The target was the multiple antibiotic resistance protein MarR/DNA family protein, HTH motif.67A.

Target sequence, possibly a single domain: MKFSPDCARNIMLAVEALEPDKTLTIPKLAEMYPDYSEDVINYNCLKLFEARFVVGVTVDVPLKTLPQVSRLYSLTFEGHQALEDMRPTSVWKQAKKAAEDLGSLSLHALAEIAANIVSASISSRFNQ

Starting nanobody, numbered sequentially: QVQLQESGGGLVQAGGSLTLSCAVSGLNFSRSNMGWFRQAPGKEREFVAAIIPFGSDTYYTDSVKGRFTISRDNAKNTVFLQMNSLKPEDTAVYYCAAFQQPFVMNINKDKGYDYWGQGTQVTVSS

Predicted starting complex, target first:
């Protein structure tokens, strides 16, 4: 199953929008983002957990190789920083293209590329 | 220093009930995942029940569903296991475990828990 950077970014935005003491579930995310199946959302949540961007709980399921995500709680500090770098839509599109050209879709790499695009844009505006 | 102390174990007849308690100190209890595990003689330690820090979400192994209830009291820093309709196969040492994690946790695996109690014996006679 393929990592989807757009799905991962959407999950992070949904987690950021949670009110205090609320949690998010895979079925709810599937309602919010109907272009993604629950299996795709579950897989991308697991990758966000591996990247340490999101806090949550998983449960092992008999006869399955991948754990099931039960709840999403919050973004980590690193998750917040990464999301801020990826939030502008134009920066995000450029970061994805650069990552594809390099053959990498790592979420940490995407966040770093996005930050570099923002920094270069700021420098260009002030060096005119 | 983190401490987990189980109590409430003992001898009970089949069909009976028992309530286990686990007092926790040295942790932010309201943000901790709490679990109960058990180990029968000659067997590997197995998952029994868990409760996450938010809401009332609970998890149980299949053999105890409908008979056991995990709960927590954040004011007393205590997690409970209400065991009803006890069977001889429930005989084991019961361990309280805690995991205080800002990341992902696999709630039903013992390797996910950082802190463990000493255990309390539950013996169910025929």
């Amino acid at each position: 199953m393929k990592f989807s950077p757009d799905c991962a970014r959407n999950i992070m935005l949904a987690v950021e929008a949670l009110e205090p003491d609320k949690t998010l579930t895979i079925p709810k995310l599937a309602e919010m983002y109907p272009d993604y199946s629950e299996d795709v959302i579950n897989y991308n949540c697991l990758k966000l957990f591996e990247a340490r961007f999101v806090v949550g709980v998983t449960v092992d399921v008999p006869l399955k190789t991948l754990p099931q995500v039960s709840r999403l709680y919050s973004l980590t500090f690193e998750g917040h920083q990464a999301l801020e770098d990826m939030r502008p839509t134009s920066v995000w599109k450029q970061a994805k293209k650069a990552a594809e050209d390099l053959g990498s879709l790592s979420l940490h790499a995407l966040a770093e590329i996005a930050a570099n695009i923002v920094s270069a844009s700021i420098s260009s505006r002030f060096n005119q | 220093q983190v401490q987990l102390q189980e109590s409430g174990g003992g001898l009970v007849q089949a069909g009976g009930s028992l309530t286990l308690s686990c007092a926790v100190s040295g942790l932010n209890f309201s943000r901790s995942n709490m679990g109960w595990f058990r180990q029968a003689p000659g067997k590997e330690r197995e998952f029994v029940a868990a409760i996450i820090p938010f809401g009332s979400d609970t998890y149980y192994t299949d053999s105890v569903k409908g008979r056991f209830t995990i709960s927590r009291d954040n004011a007393k820093n205590t997690v409970f296991l209400q065991m009803n309709s006890l069977k001889p196969e429930d005989t084991a040492v019961y361990y309280c475990a805690a995991f205080q994690q800002p990341f992902v946790m696999n709630i039903n695996k013992d390797k996910g828990y950082d802190y463990w109690g000493q255990g309390t014996q539950v013996t169910v006679s025929s």

All structures and outcomes were predicted by computation, not measured.

Trial 1 applied I52Q+N108S to the starting nanobody, the initial working design, and was computed to be unfavorable. In CDR2, I52 had rested against target Y73, while N108 in CDR3 had touched target V59 and D60 and hydrogen-bonded to the D60 backbone. The variant could not be placed reliably on the target, so its contacts were unknown.

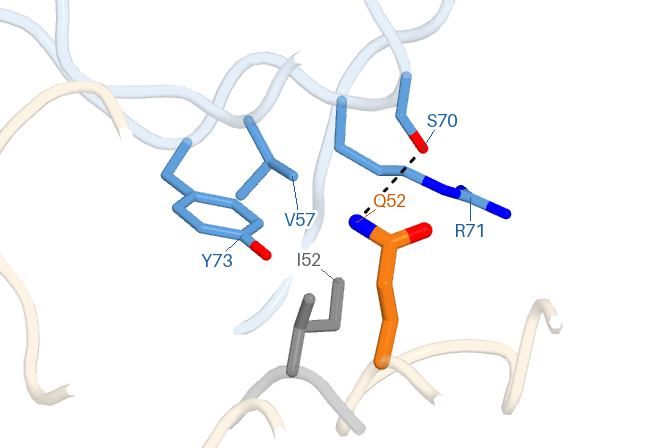
The I52Q edit, with the old side chain in gray, the new one in orange, and target V57, S70, R71 and Y73 in blue. In every panel, a dashed line is a polar contact in that particular model; the text follows the consensus of the predictions, so the two can differ.

Trial 2, P102Y+N106G in CDR3, was also computed to be unfavorable. P102 had only grazed target V55 and T76, whereas N106 had hydrogen-bonded to target D60. Glycine has no side chain to offer such bonds, a possible cost, but no dependable binding geometry emerged.

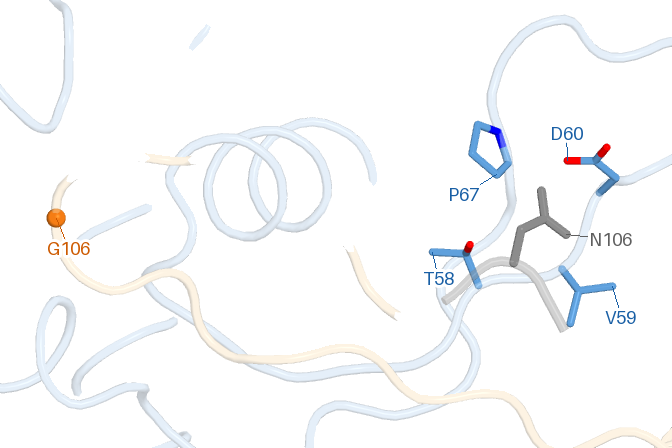
N106G overlaid on the earlier design's pose, with target T58, V59, D60 and P67.

In trial 3, the CDR3 edits F103L+K109Q were computed to be roughly neutral and were not kept. Leucine gave up the phenylalanine's contact with target R52 and merely brushed target V55 and G56. Glutamine replaced the salt bridge to target D60 with a hydrogen bond, and binder D57 gained packing against target R71.

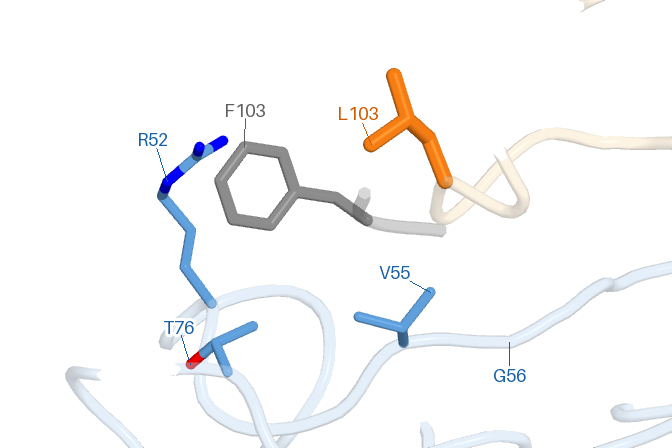
F103L beside target R52, V55, G56 and T76.

For I52Y+Q101P in trial 4, the computed effect was unfavorable. The edits put a larger residue where I52 had met target Y73, and a backbone-restricting proline where Q101 of CDR3 had skimmed target V55. Either might have disturbed the fit, but the modelled complex was too uncertain to tell.

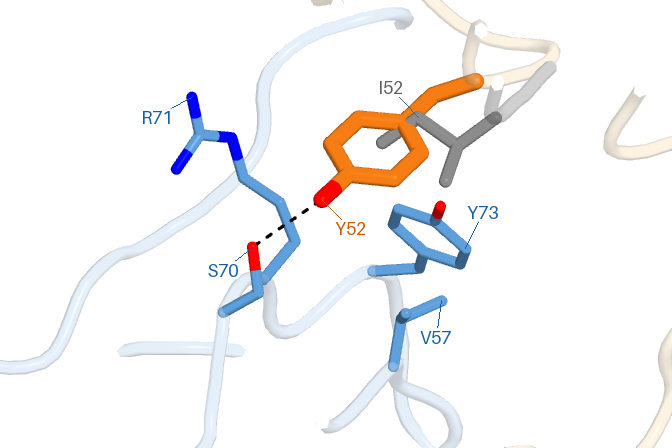
I52Y beside target V57, S70, R71 and Y73.

Trial 5 introduced Y59F+F103Y, which was computed to make little difference, and the working design stood. Without its hydroxyl, CDR2 residue 59 lost its hydrogen bond to target S70 and packed against target V57 instead of V59 and S70. Y103 still met target R52, reached target T76 and formed a backbone hydrogen bond with target G56, while binder D57 bonded to target Y73. Gains and losses may have cancelled.

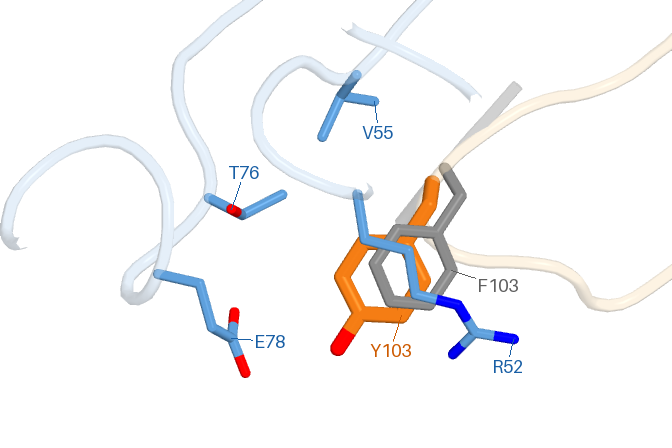
F103Y with target R52, V55, T76 and E78.

The edits of trial 6, I52L+N108L, were computed to be unfavorable. Leucine kept position 52 hydrophobic but changed the shape that had met target Y73, and at 108 it removed a polar amide beside target D60. With no trustworthy placement of the variant, the cause remained open.

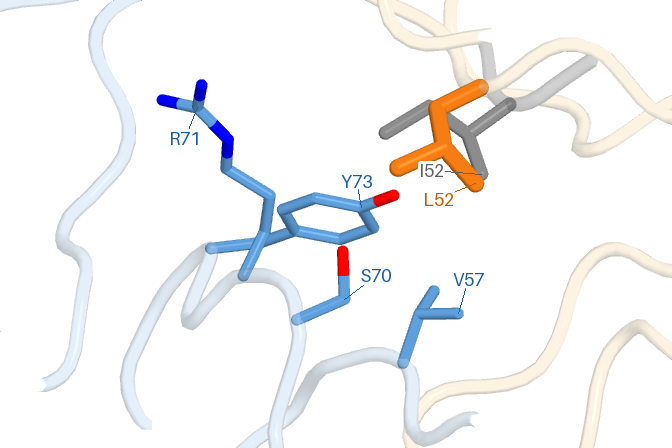
I52L among target V57, S70, R71 and Y73.

Trial 7 combined S30R+F103G, which was computed to be strongly favorable and became the working design. S30 in CDR1 had made no lasting contact, but arginine formed a salt bridge with D21 in a target loop. G103 exchanged packing against target R52 for a backbone hydrogen bond with G56 in a target strand. Binder M105 gained contact with target V57, and binder I52 left target Y73. Both charge pairing and reduced bulk beside the strand may have helped, although this trial could not separate them.

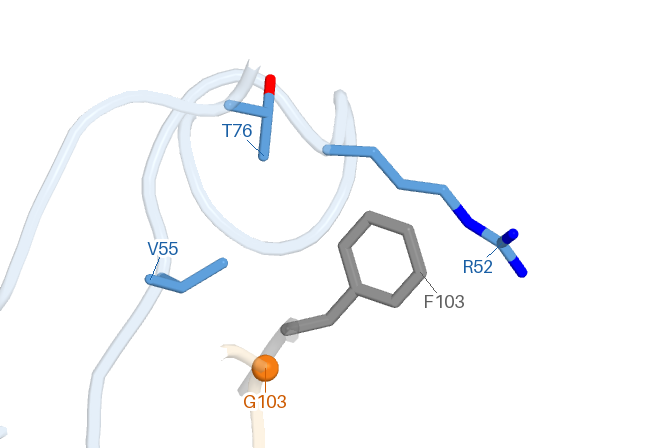
F103G near target R52, V55 and T76.

Against this new working design, the CDR3 edits Q101F+K109R of trial 8 were computed to be unfavorable. Q101 had by now settled against target Y73, and phenylalanine kept that contact while adding target V55. Arginine preserved the lysine's packing and salt bridge with target D60. These contacts did not explain the decline.

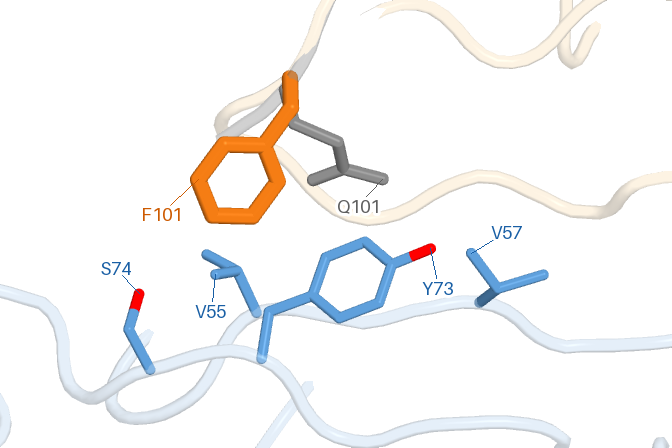
Q101F with target V55, V57, Y73 and S74.

In trial 9, N33S+G55V was computed to be favorable, and both edits were carried forward. CDR1 residue 33 stayed peripheral, still grazing target V57 but no longer Y73. In CDR2, binder G55 had lacked a steady partner, whereas valine lay against target R71, which binder I52 ceased to touch. Valine plausibly suited the aliphatic stretch of that arginine, though its effect was not isolated.

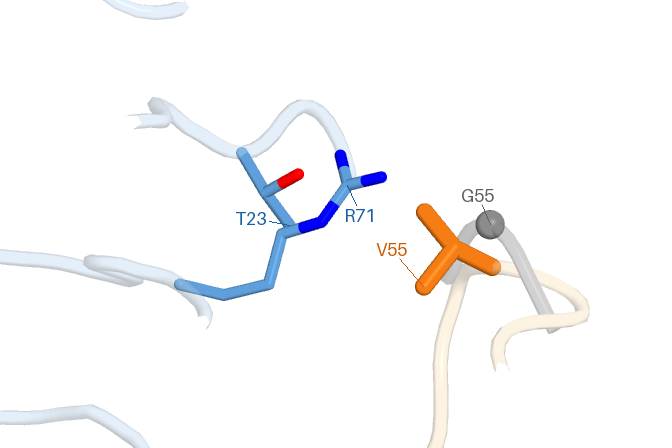
Binder G55V beside target T23 and R71.

Trial 10 made the CDR3 edits I107V+K109R, which were computed to be favorable and joined the working design. V107 retained the backbone hydrogen bond to target T58 and packing against target V59, but no longer reached target V57. R109 maintained the salt bridge with target D60, and binder N108 lost contact with target V59. Nothing here clearly accounted for the gain, and K109R had also appeared in an unfavorable pair.

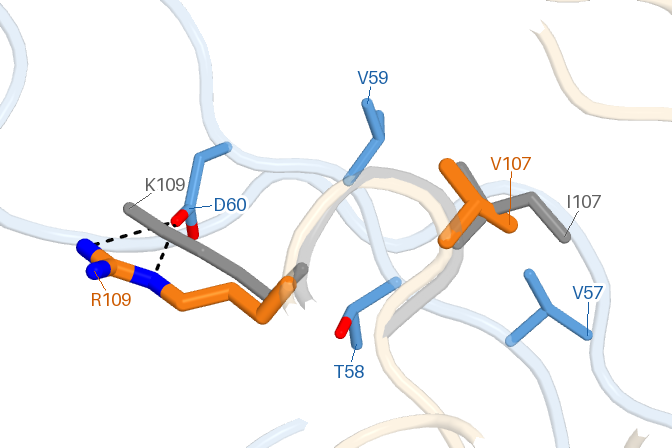
I107V+K109R along target V57, T58, V59 and D60.

An unfavorable result was computed for trial 11, P102T+V104E in CDR3. Residue 102 touched the target only lightly before and after. V104 had sat against hydrophobic target F49 and V55; glutamate kept F49 but traded V55 for packing and a hydrogen bond with target T58. Binder Q101 picked up target V55, while binder F54 lost target Y73. Placing a charge on a nonpolar patch may have cost more than the new bond returned.

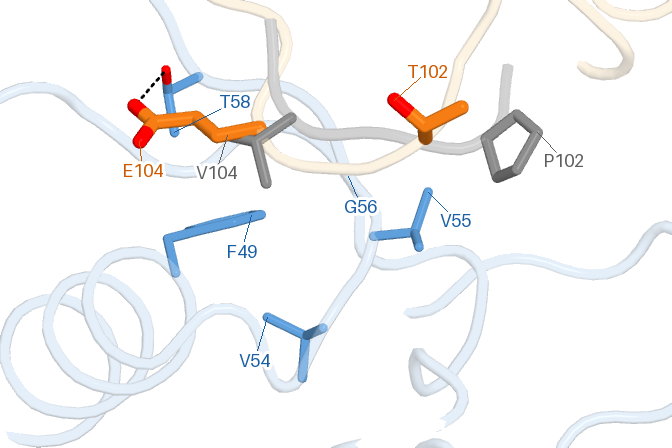
P102T+V104E with target F49, V54, V55, G56 and T58.

Trial 12, F54L+G103L, was computed to be strongly unfavorable. In CDR2, leucine lost the ring's contact with target Y73 and scarcely reached target D21. Binder P53 and Q101 also left Y73, and binder I52 left target V57. L103 met target R52 and kept the backbone bond to target G56, so that bond alone was evidently insufficient.

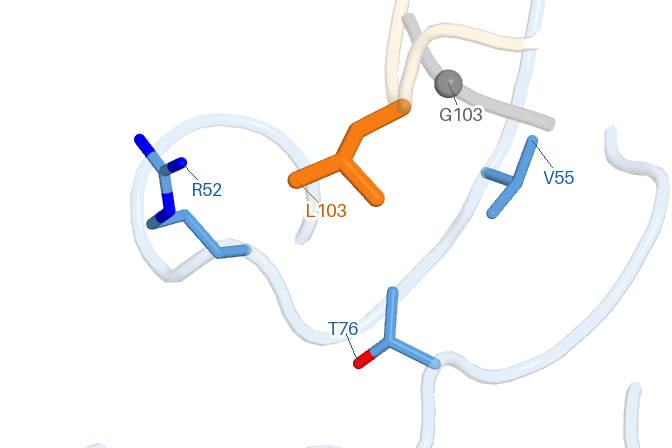
G103L near target R52, V55 and T76.

With I52N+G103M in trial 13, the computed outcome was again strongly unfavorable. Asparagine replaced hydrophobic packing on target V57 with a hydrogen bond to target Y73. Methionine reached target R52 but lost the backbone bond to target G56. Although binder N108 regained target V59, binder P53 and Q101 lost target Y73, and binder V55 lost target R71. As in trial 12, bulk at 103 may have shifted the loops, but the accompanying CDR2 edit could also have been responsible.

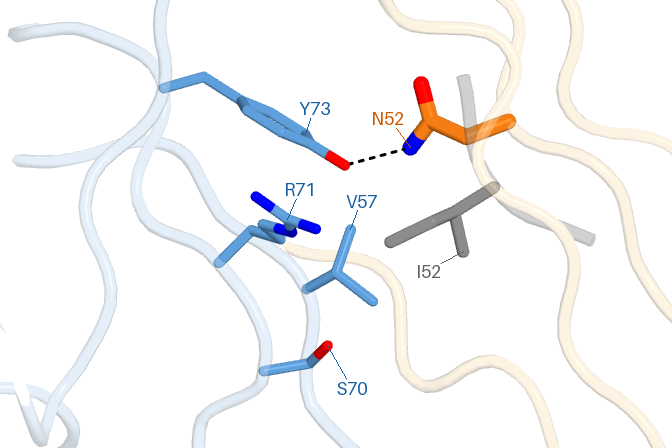
I52N among target V57, S70, R71 and Y73.

In trial 14, F54R+M105V was computed to be unfavorable. Arginine lay against target D21 instead of Y73. In CDR3, valine preserved the methionine's backbone bonds to target G56 and T58 and its packing against target V57, making loss of the aromatic contact the likelier explanation.

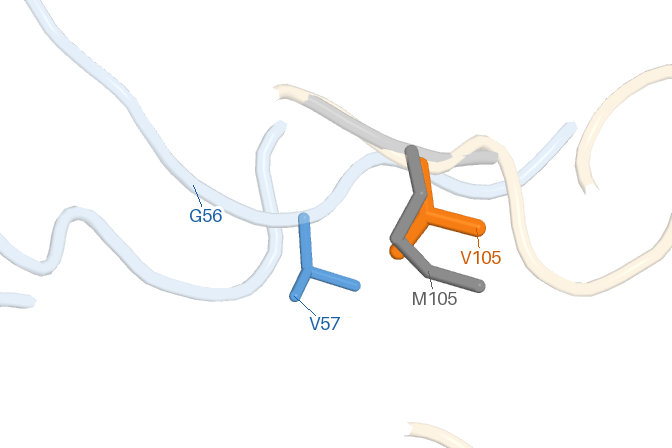
M105V beside target G56 and V57.

Trial 15 paired Q101L+V104E and was computed to be strongly unfavorable. Leucine held no steady contact where glutamine had met target Y73, and binder P53 lost that tyrosine too. E104 again stayed on target F49 and traded target V55 for T58, with a hydrogen bond. Weaker packing around Y73 may have compounded the cost of the charge.

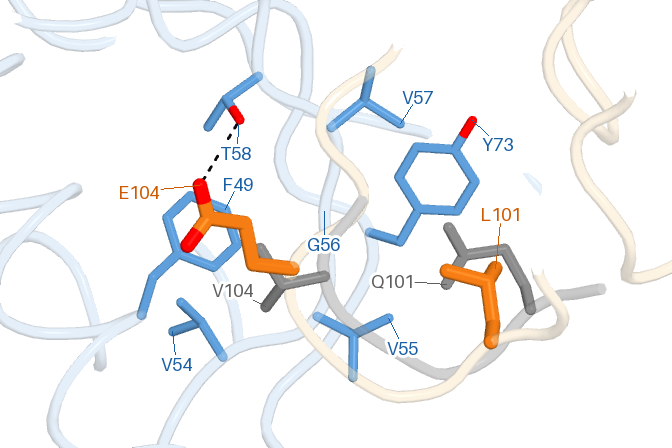
Q101L+V104E with target F49, V54, V55, G56, V57, T58 and Y73.

The best design overall was the working design from trial 10, carrying S30R+N33S+G55V+F103G+I107V+K109R. It was computed to be far more favorable than the start, and its interface was predicted with confidence.

Final sequence: QVQLQESGGGLVQAGGSLTLSCAVSGLNFRRSSMGWFRQAPGKEREFVAAIIPFVSDTYYTDSVKGRFTISRDNAKNTVFLQMNSLKPEDTAVYYCAAFQQPGVMNVNRDKGYDYWGQGTQVTVSS

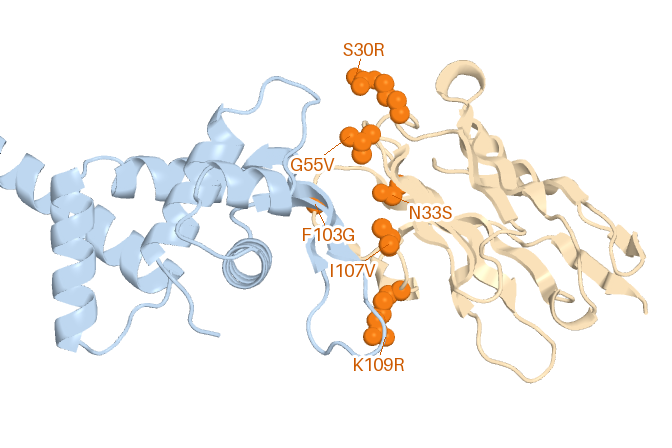
The final complex, with the target in pale blue, the binder in pale orange, and side chains that differ from the start as orange spheres.

Taken together, the predictions favored a CDR3 that paired with the target strand at G56 and T58 through the backbones of binder G103, M105 and V107. Glycine at 103 featured in the best designs, along with nonpolar side chains at 104, 105 and 107 covering target F49, V55, V57 and V59. Nearby, binder P53, aromatic F54 and Q101 surrounded target Y73, while binder I52 met target V57, binder V55 met target T23 and R71, and binder Y59 hydrogen-bonded to target S70. Complementary polar groups completed the site: binder R30 and R31 faced target D21, binder D57 faced target R71, and binder N106, N108 and R109 engaged target D60.

The predictions disfavored variants that restored bulk at binder position 103, placed glutamate at 104, or replaced binder I52, F54, Q101, N106 or N108. Because edits always came in pairs, each of these single-position preferences remained an inference.